# Nanobody variants against an anti-sigma factor antagonist

The target is an anti-sigma factor antagonist from Actinomycetes. The site combines a largely hydrophobic helical surface with neighbouring loops that carry polar and charged side chains.

Target sequence: MIEFTNETLANGVGVIRPVGRLNMVSAPHLGANIDALISDGTVRLVVDLAGTDFIDSSGLGALITGLKKTRQAGGDLRLANPTAQITAVLEMTNLNKVLQPVATVDGAY

Starting nanobody: QVQLVESGGGMVQPGGSLRLSCAASGFTFNGGFSSWVRRAPGKGPEWVSTIINSADFTSYADSVKGRFTISRDNAKNTLYLQMNSLKPEDTALYYCARETLDGDRPGALHWGQGTQVTVSS

Co-folded model of the target and the binder:
């Protein structure tokens, strides 16, 4: 269904890599991954969307909630490597201005 | 049989206000996003505003920010767009779009027939 690979970079940034679809089934799992990182003290996060080929409003909601939680914890949440579908959905919902994706994980911070 | 019916359009002078409604029937939406989209004469569709209820989030096109407010009344299964300080460039056919979610599958995006807003002196 969906898989996650996660890592922490040398500079302390947490990277979450969802592979598959971010939808009603998978959005709670993304939320749990974000919550776990924040609880472990990692509050500067990047969601690497290179392997994510679909997002709907459930997935968007999890990203928005994660952004709020990381900012409340003193950090931030940024997106990297959006696919064409994700870029289109962000533009269609006007969320590209809120979530402002970047081209690479390394460029996110 | 999902049906979306927009209402509240009409003719108004610049600076005026209108409130658009989008009533849903046929079933209760399960938490997808809801949006307003407009089509001005001779132009393609333009997203106006989106609300994602589960994230307590709203967003607006730059051209309407500060003047328009999107909201939902879940008990009435109705989406609203409050439009203040209307300008002639807001003249358009306004559609509501509402997403249903379908588990692990892509859901459906439902559209209304549109309601006309005309802003002219």
């Amino acid at each position: 269904m969906i898989e996650f690979t996660n890592e922490t970079l040398a500079n302390g940034v947490g990277v979450i890599r969802p592979v598959g679809r971010l939808n009603m089934v998978s959005a709670p799992h993304l939320g749990a991954n974000i919550d776990a990182l924040i609880s472990d003290g990692t509050v500067r996060l990047v969601v690497d969307l290179a392997g994510t080929d679909f997002i709907d409003s459930s997935g968007l909601g999890a990203l928005i909630t994660g952004l709020k939680k990381t900012r409340q914890a003193g950090g931030d949440l940024r997106l990297a490597n959006p696919t064409a579908q994700i870029t289109a959905v962000l533009e269609m919902t006007n969320l590209n201005k809120v979530l402002q994706p970047v081209a690479t994980v390394d460029g996110a911070y | 049989q999902v049906q979306l019916v927009e209402s509240g359009g009409g003719m108004v002078q610049p600076g005026g206000s209108l409130r658009l409604s989008c009533a849903a029937s046929g079933f209760t939406f399960n938490g997808g996003f809801s949006s307003w989209v407009r089509r001005a004469p001779g132009k393609g569709p333009e997203w106006v505003s989106t609300i994602i209820n589960s994230a307590d989030f709203t967003s607006y096109a730059d051209s309407v920010k500060g003047r328009f407010t999107i909201s939902r009344d879940n008990a009435k299964n109705t989406l609203y767009l409050q439009m203040n300080s209307l300008k002639p460039e807001d003249t358009a056919l306004y559609y509501c779009a509402r997403e249903t979610l379908d588990g692990d599958r892509p859901g459906a995006l439902h559209w209304g027939q549109g309601t006309q807003v005309t802003v002219s002196s």

Numbering is sequential along each chain and follows no antibody scheme. All structures and outcomes are computed rather than measured, with changes in binding reflecting how a structure prediction model rates each variant's interface.

At the start, the binder's CDR1 lies against target S57, M92 and T93, while CDR2 covers helical target residues including L60, I64 and L95. CDR3 reaches the target's loops at R21, N23, F54 and D56.

## The base of CDR3

What does L109→I do near the end of the binder's CDR3?

Prediction: The variant ranks higher than the start. Binder L109 has no consistent partner, whereas I109 rests against target M92. Isoleucine is similarly hydrophobic but branches closer to the backbone, which may fit the flexible methionine better. This variant becomes the working design.

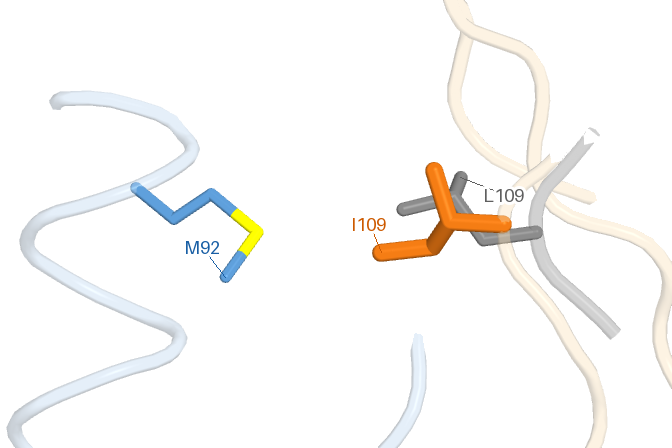
L109→I beside target M92, with the old side chain in gray, the new one in orange and target residues in blue. In every panel, a dashed line is a polar contact in that particular model; the description keeps to bonds found in a majority of the models.

## CDR1 and CDR3 around the target's polar patch

How does G32→Q/P106→V, spanning CDR1 and CDR3, affect the complex?

Prediction: It is predicted to destabilize the complex greatly and is dropped. In the working design, binder G32 grazes target S57 and binder P106 lies against target F54. The variant cannot be placed reliably, so its contacts are unknown. Glycine and proline both shape loops, and losing either could be responsible.

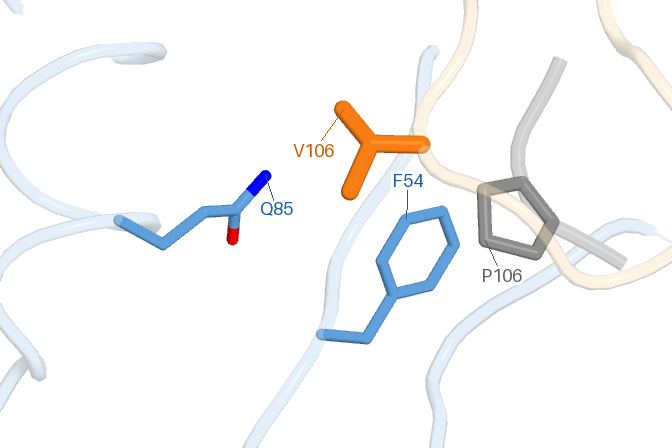
P106→V with target F54 and Q85.

What if E99→S/D104→N removes two negative charges from CDR3?

Prediction: The modelled interaction gets much weaker, and neither mutation is kept. Binder E99 hydrogen-bonds to target S57, despite sitting near the like charge of target D56. Binder D104 forms a salt bridge with target R21 and a hydrogen bond with target N23. No dependable arrangement emerges for the variant, but disturbing these bonds may cost more than relieving the repulsion gains.

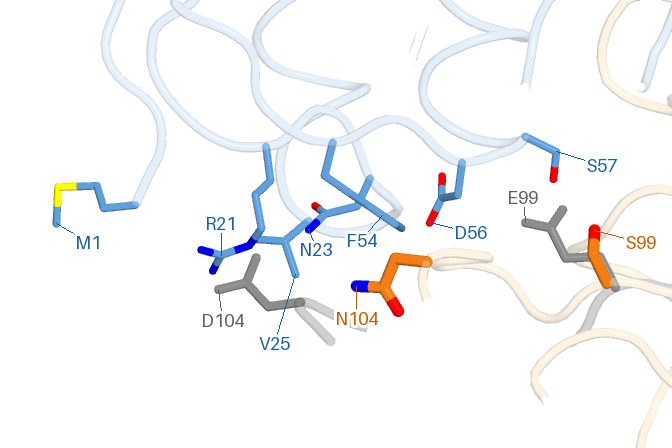
E99→S/D104→N laid onto the earlier pose, near target R21, N23, D56 and S57.

What follows from G31→K in CDR1?

Prediction: The variant ranks lower, so glycine stays. The backbone of binder G31 hydrogen-bonds to target S57, while K31 only brushes target M24. Binder W47 and W111 gain contacts with target T93 and M92, respectively. However, binder D56 loses its backbone bond to target K68, binder L101 leaves target M24, and the salt bridge to target R21 breaks. Such scattered changes suggest that the whole binder shifts.

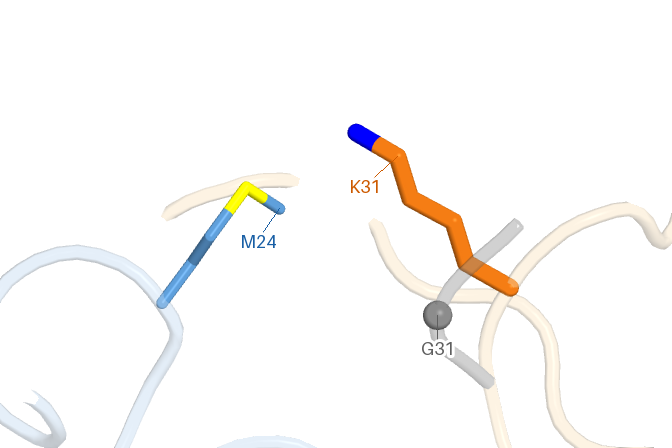
G31→K next to target M24.

How does D56→R/L101→W fare in the binder's CDR2 and CDR3?

Prediction: It ranks far lower and is set aside. Binder D56 has a backbone hydrogen bond with target K68, and binder L101 nestles against target M24 and D56. The new geometry is uncertain. Arginine might repel the target's lysine, or tryptophan might overfill the leucine's space.

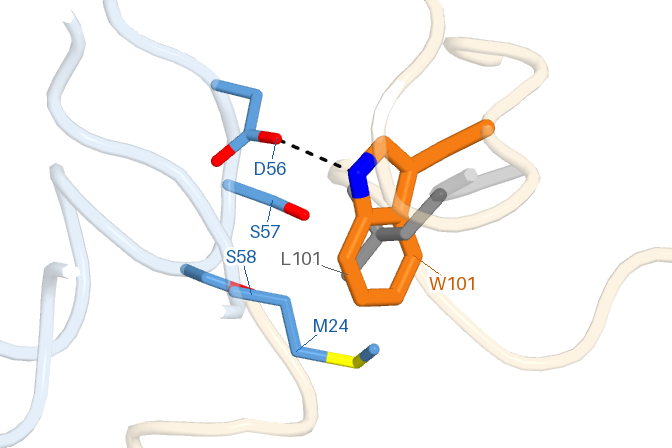
L101→W among target M24, D56, S57 and S58.

What does G32→N do on its own?

Prediction: The modelled interaction gets weaker, and the working design stands. Binder G32 lies just within reach of target S57, and the asparagine variant has no trustworthy placement. As a single mutation, it suggests that glycine's small size or backbone freedom matters in this part of CDR1.

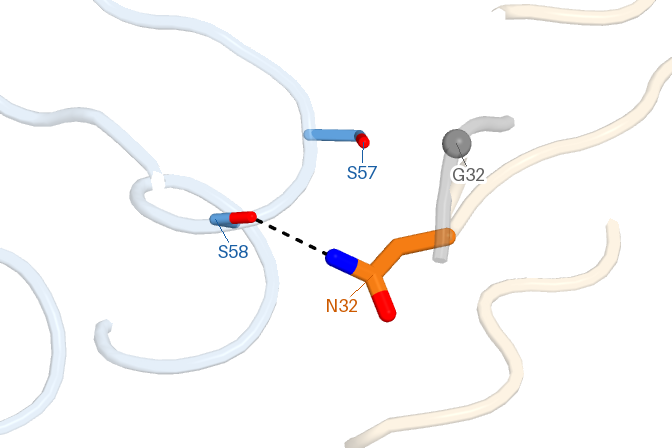
G32→N beside target S57 and S58.

What happens with E99→T/L101→I in CDR3?

Prediction: A large destabilization is expected, so both mutations are left behind. The original binder residues meet target M24, D56 and S57, but their replacements cannot be located with confidence. Threonine may be too short to reach the target's serine, and two beta-branched residues could also bend the loop differently.

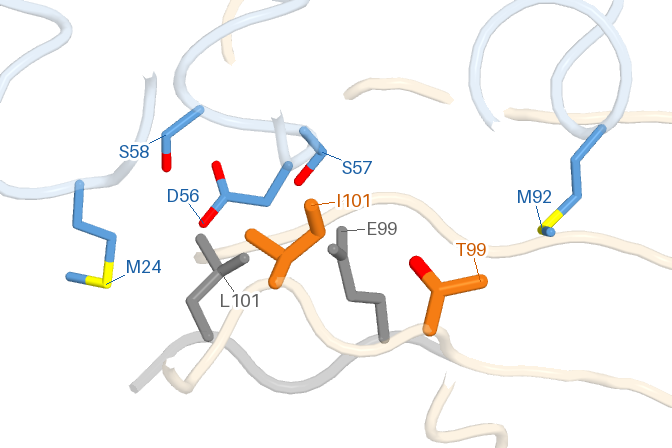
E99→T/L101→I overlaid on the earlier pose, with target M24, D56 and S57.

Where does L101→D/G103→Y rank?

Prediction: It falls below the working design and is not retained. Binder L101 contacts target M24 and D56, while binder G103 skims target N23, M24 and V25. The variant's binding mode is unresolved. Aspartate could be repelled by target D56, and tyrosine could crowd the CDR3 turn.

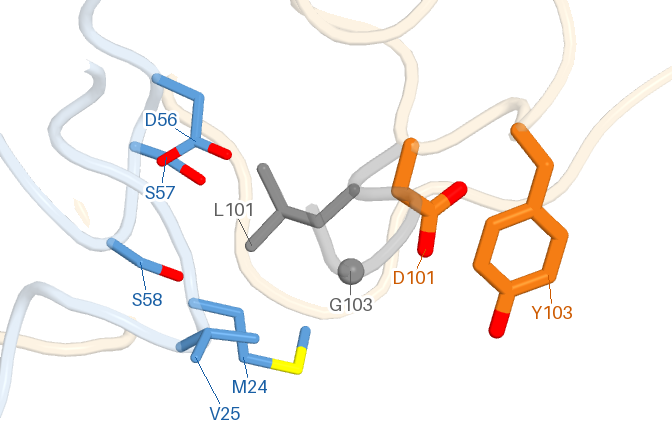
L101→D/G103→Y near target M24, V25 and D56.

Does F33→H in CDR1 change anything?

Prediction: The ranking is essentially unchanged, and the working design keeps F33. Both binder residues lie against target S57 and T93 and make a backbone hydrogen bond to that serine. A smaller, more polar ring apparently does much the same job.

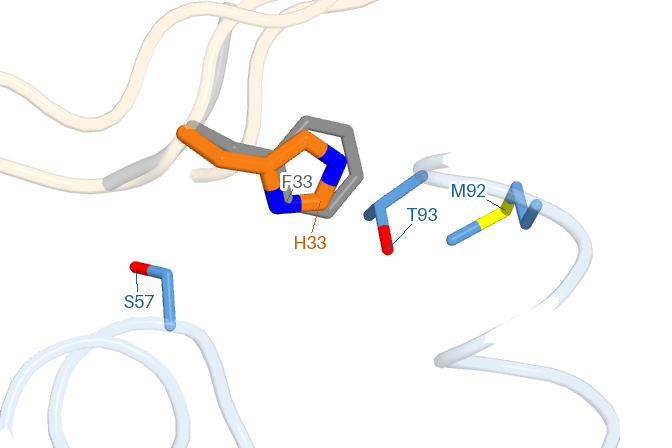
F33→H with target S57, M92 and T93.

What comes of replacing a glycine in each of CDR1 and CDR3 with G32→S/G103→A?

Prediction: The variant ranks far lower, and both glycines remain. They make only glancing contact, binder G32 with target S57 and binder G103 with the target's N23 to V25 stretch. Those contacts hardly explain so large a loss, and the variant's placement is unreliable. Altered loop shape is a plausible cause.

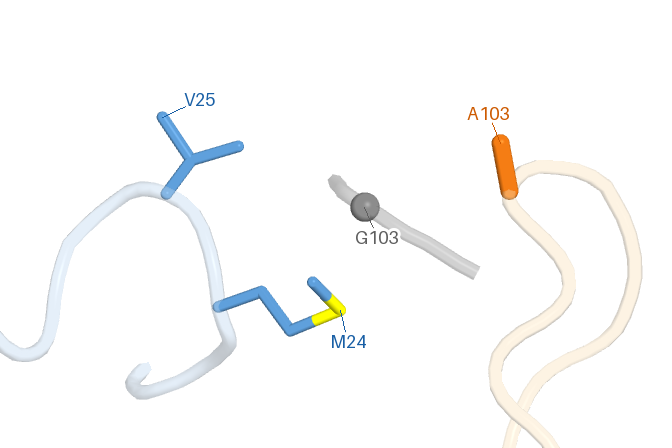
G103→A laid onto the earlier pose beside target M24 and V25.

How does the complex respond to E99→R/D104→S in CDR3?

Prediction: The modelled interaction weakens sharply, and the pair is discarded. Arginine could in principle attract target D56, but no convincing complex appears. The mutations may sacrifice binder E99's hydrogen bond to target S57 and binder D104's salt bridge to target R21, though their effects cannot be separated.

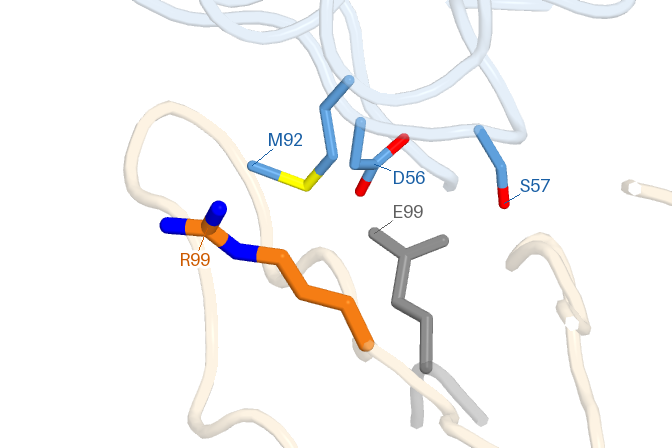
E99→R superimposed on the earlier pose, with target D56, S57 and M92.

What about G31→A/G32→L, at adjacent CDR1 positions?

Prediction: This pair is predicted to destabilize the complex severely and is not carried forward. The binder's two glycines pass close to target S57, with G31 bonding to it through the backbone. The new contacts cannot be assigned, but added side chains may prevent that close approach.

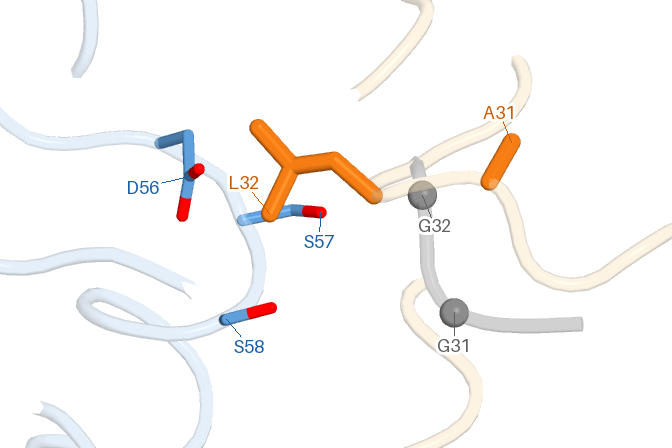
G31→A/G32→L on the earlier pose, beside target D56, S57 and S58.

What is the effect of T50→H/D104→E, in CDR2 and CDR3?

Prediction: It ranks far below the working design, which stays as it is. Binder T50 lightly touches target T93, and binder D104 engages target R21, N23 and V25. With no reliable structure for the variant, the cause is open. Histidine may be too bulky, or glutamate too long despite preserving the charge.

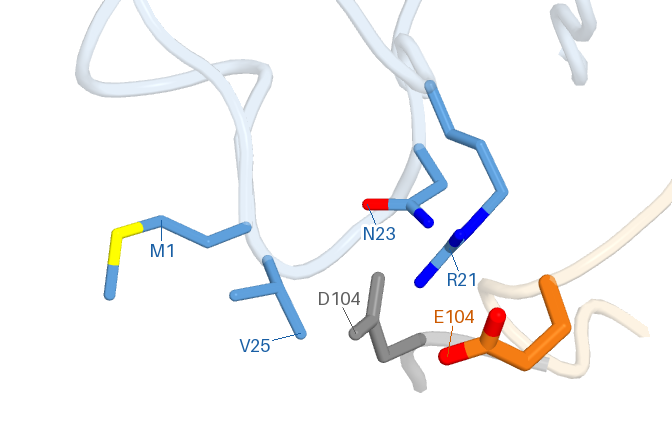
D104→E overlaid on the earlier pose near target R21, N23 and V25.

How does CDR3 take E99→Y/D102→N?

Prediction: The modelled interaction becomes far weaker, so neither mutation stays. Binder E99 bonds to target S57, whereas binder D102 only grazes target M24. How the variant would sit is unclear. An aromatic ring may fit poorly in the glutamate's polar surroundings, although neutralizing D102 could also contribute.

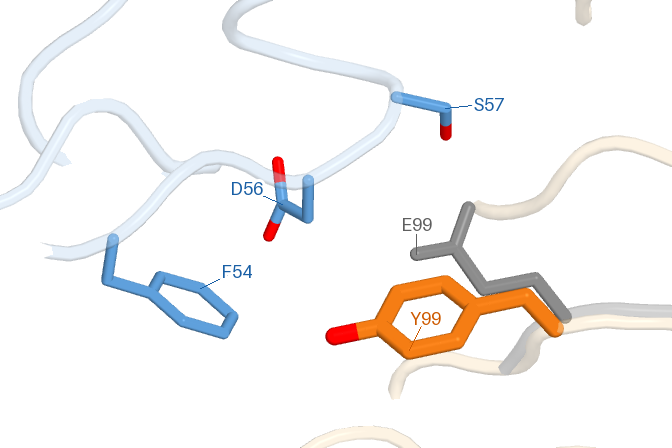
E99→Y laid onto the earlier pose, with target F54, D56 and S57.

What does G103→W alone do to the CDR3 turn?

Prediction: It ranks lower and is dropped. Where glycine skims the target's N23 to V25 stretch, tryptophan settles against target M24. Its binder neighbour D104, however, loses the salt bridge to target R21, the hydrogen bond to target N23 and contact with target V25. The added hydrophobic contact seems not to repay those losses.

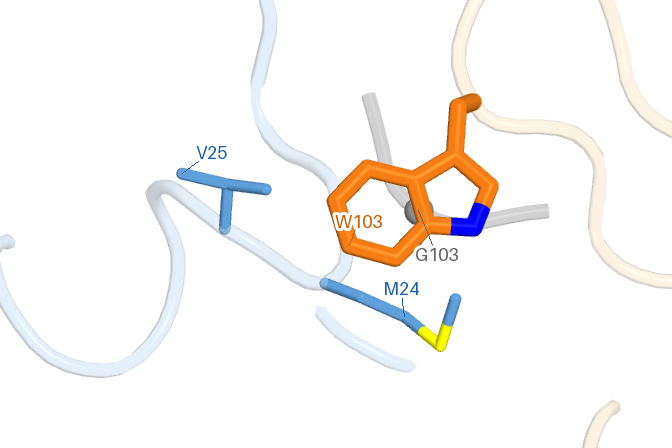
G103→W beside target M24 and V25.

## Aromatic residues facing the target's helices

What happens when F57→Y/G107→S adds hydroxyl groups to CDR2 and CDR3?

Prediction: The pair is predicted to stabilize the complex and joins the working design. Binder Y57 still lies against target I64 and L95, gives up target V98, and hydrogen-bonds to the backbone of target T93. Binder S107 brushes target F54 and D56, where glycine has no steady partner. Meanwhile, target S57 loses its bond to binder G31 and its packing against binder F33. Tyrosine plausibly suits a hydrophobic patch bordered by exposed backbone, but neither mutation is tested alone.

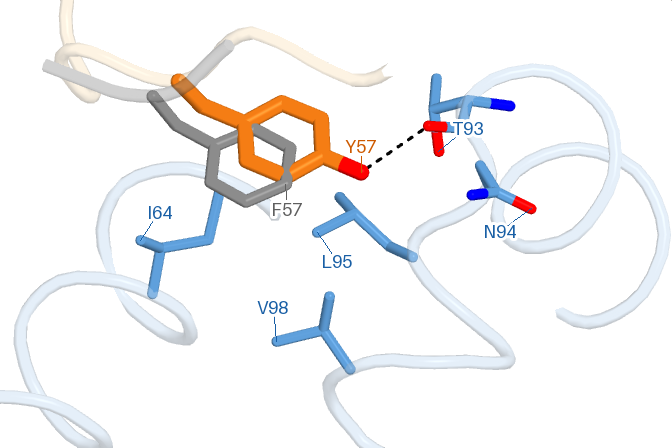
F57→Y with target I64, T93, L95 and V98.

How does F33→Y/A108→G, in CDR1 and CDR3, compare?

Prediction: The modelled interaction gets stronger, and both mutations are kept. Binder Y33 preserves the backbone bond to target S57 and the packing against target M92 and T93. Binder position 108 has no regular contact before or after. Elsewhere, binder V37, E99 and L101 gain packing with target M92, D56 and S57, respectively. Binder L101 leaves target M24, and binder D104 loses its backbone bonds to target R21 and N23. CDR3 appears to resettle, and either mutation could be the cause.

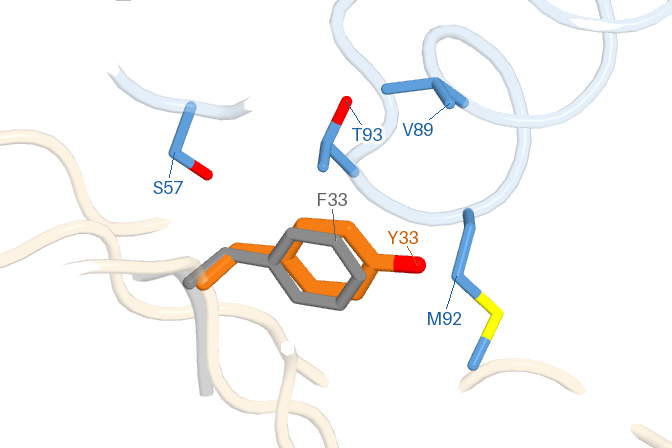
F33→Y among target S57, V89, M92 and T93.

## The whole interface

The best design overall carries F33→Y/F57→Y/G107→S/A108→G/L109→I. It ranks far higher than the start, and its interface is predicted with confidence.

Final sequence: QVQLVESGGGMVQPGGSLRLSCAASGFTFNGGYSSWVRRAPGKGPEWVSTIINSADYTSYADSVKGRFTISRDNAKNTLYLQMNSLKPEDTALYYCARETLDGDRPSGIHWGQGTQVTVSS

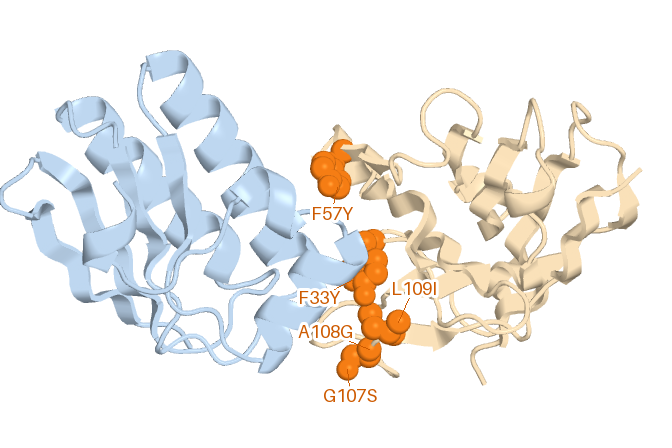
The final complex, with the target in pale blue, the binder in pale orange and side chains that differ from the start as orange spheres.

On the helical side, the predictions favor aromatic and hydrophobic packing supported by hydrogen bonds to the target's backbone. Binder Y33 and framework residues V37 and W111 surround target M92, whose backbone bonds to binder W47 and T50. Binder Y57 covers target I64 and L95 while bonding to the backbone of target T93, and binder S59 bonds to target N94. Binder position 33 accepts several kinds of ring.

On the polar side, they favor keeping CDR3's acidic residues and its leucine. Binder E99 hydrogen-bonds to target S57, and binder L101 lies against target D56 and S57. In the final complex, binder D102 supplies the salt bridge to target R21 and the hydrogen bond to target N23 that D104 provides earlier, suggesting that this spot suits an aspartate. Every variant replacing one of these four binder residues ranks lower, though each carries two mutations.

The predictions also favor glycine at binder positions 31, 32 and 103, where the loops run close to the target. They argue against adding bulk at these turns, removing CDR3's negative charges, or gaining a hydrophobic contact at the expense of the bonds to target R21 and N23.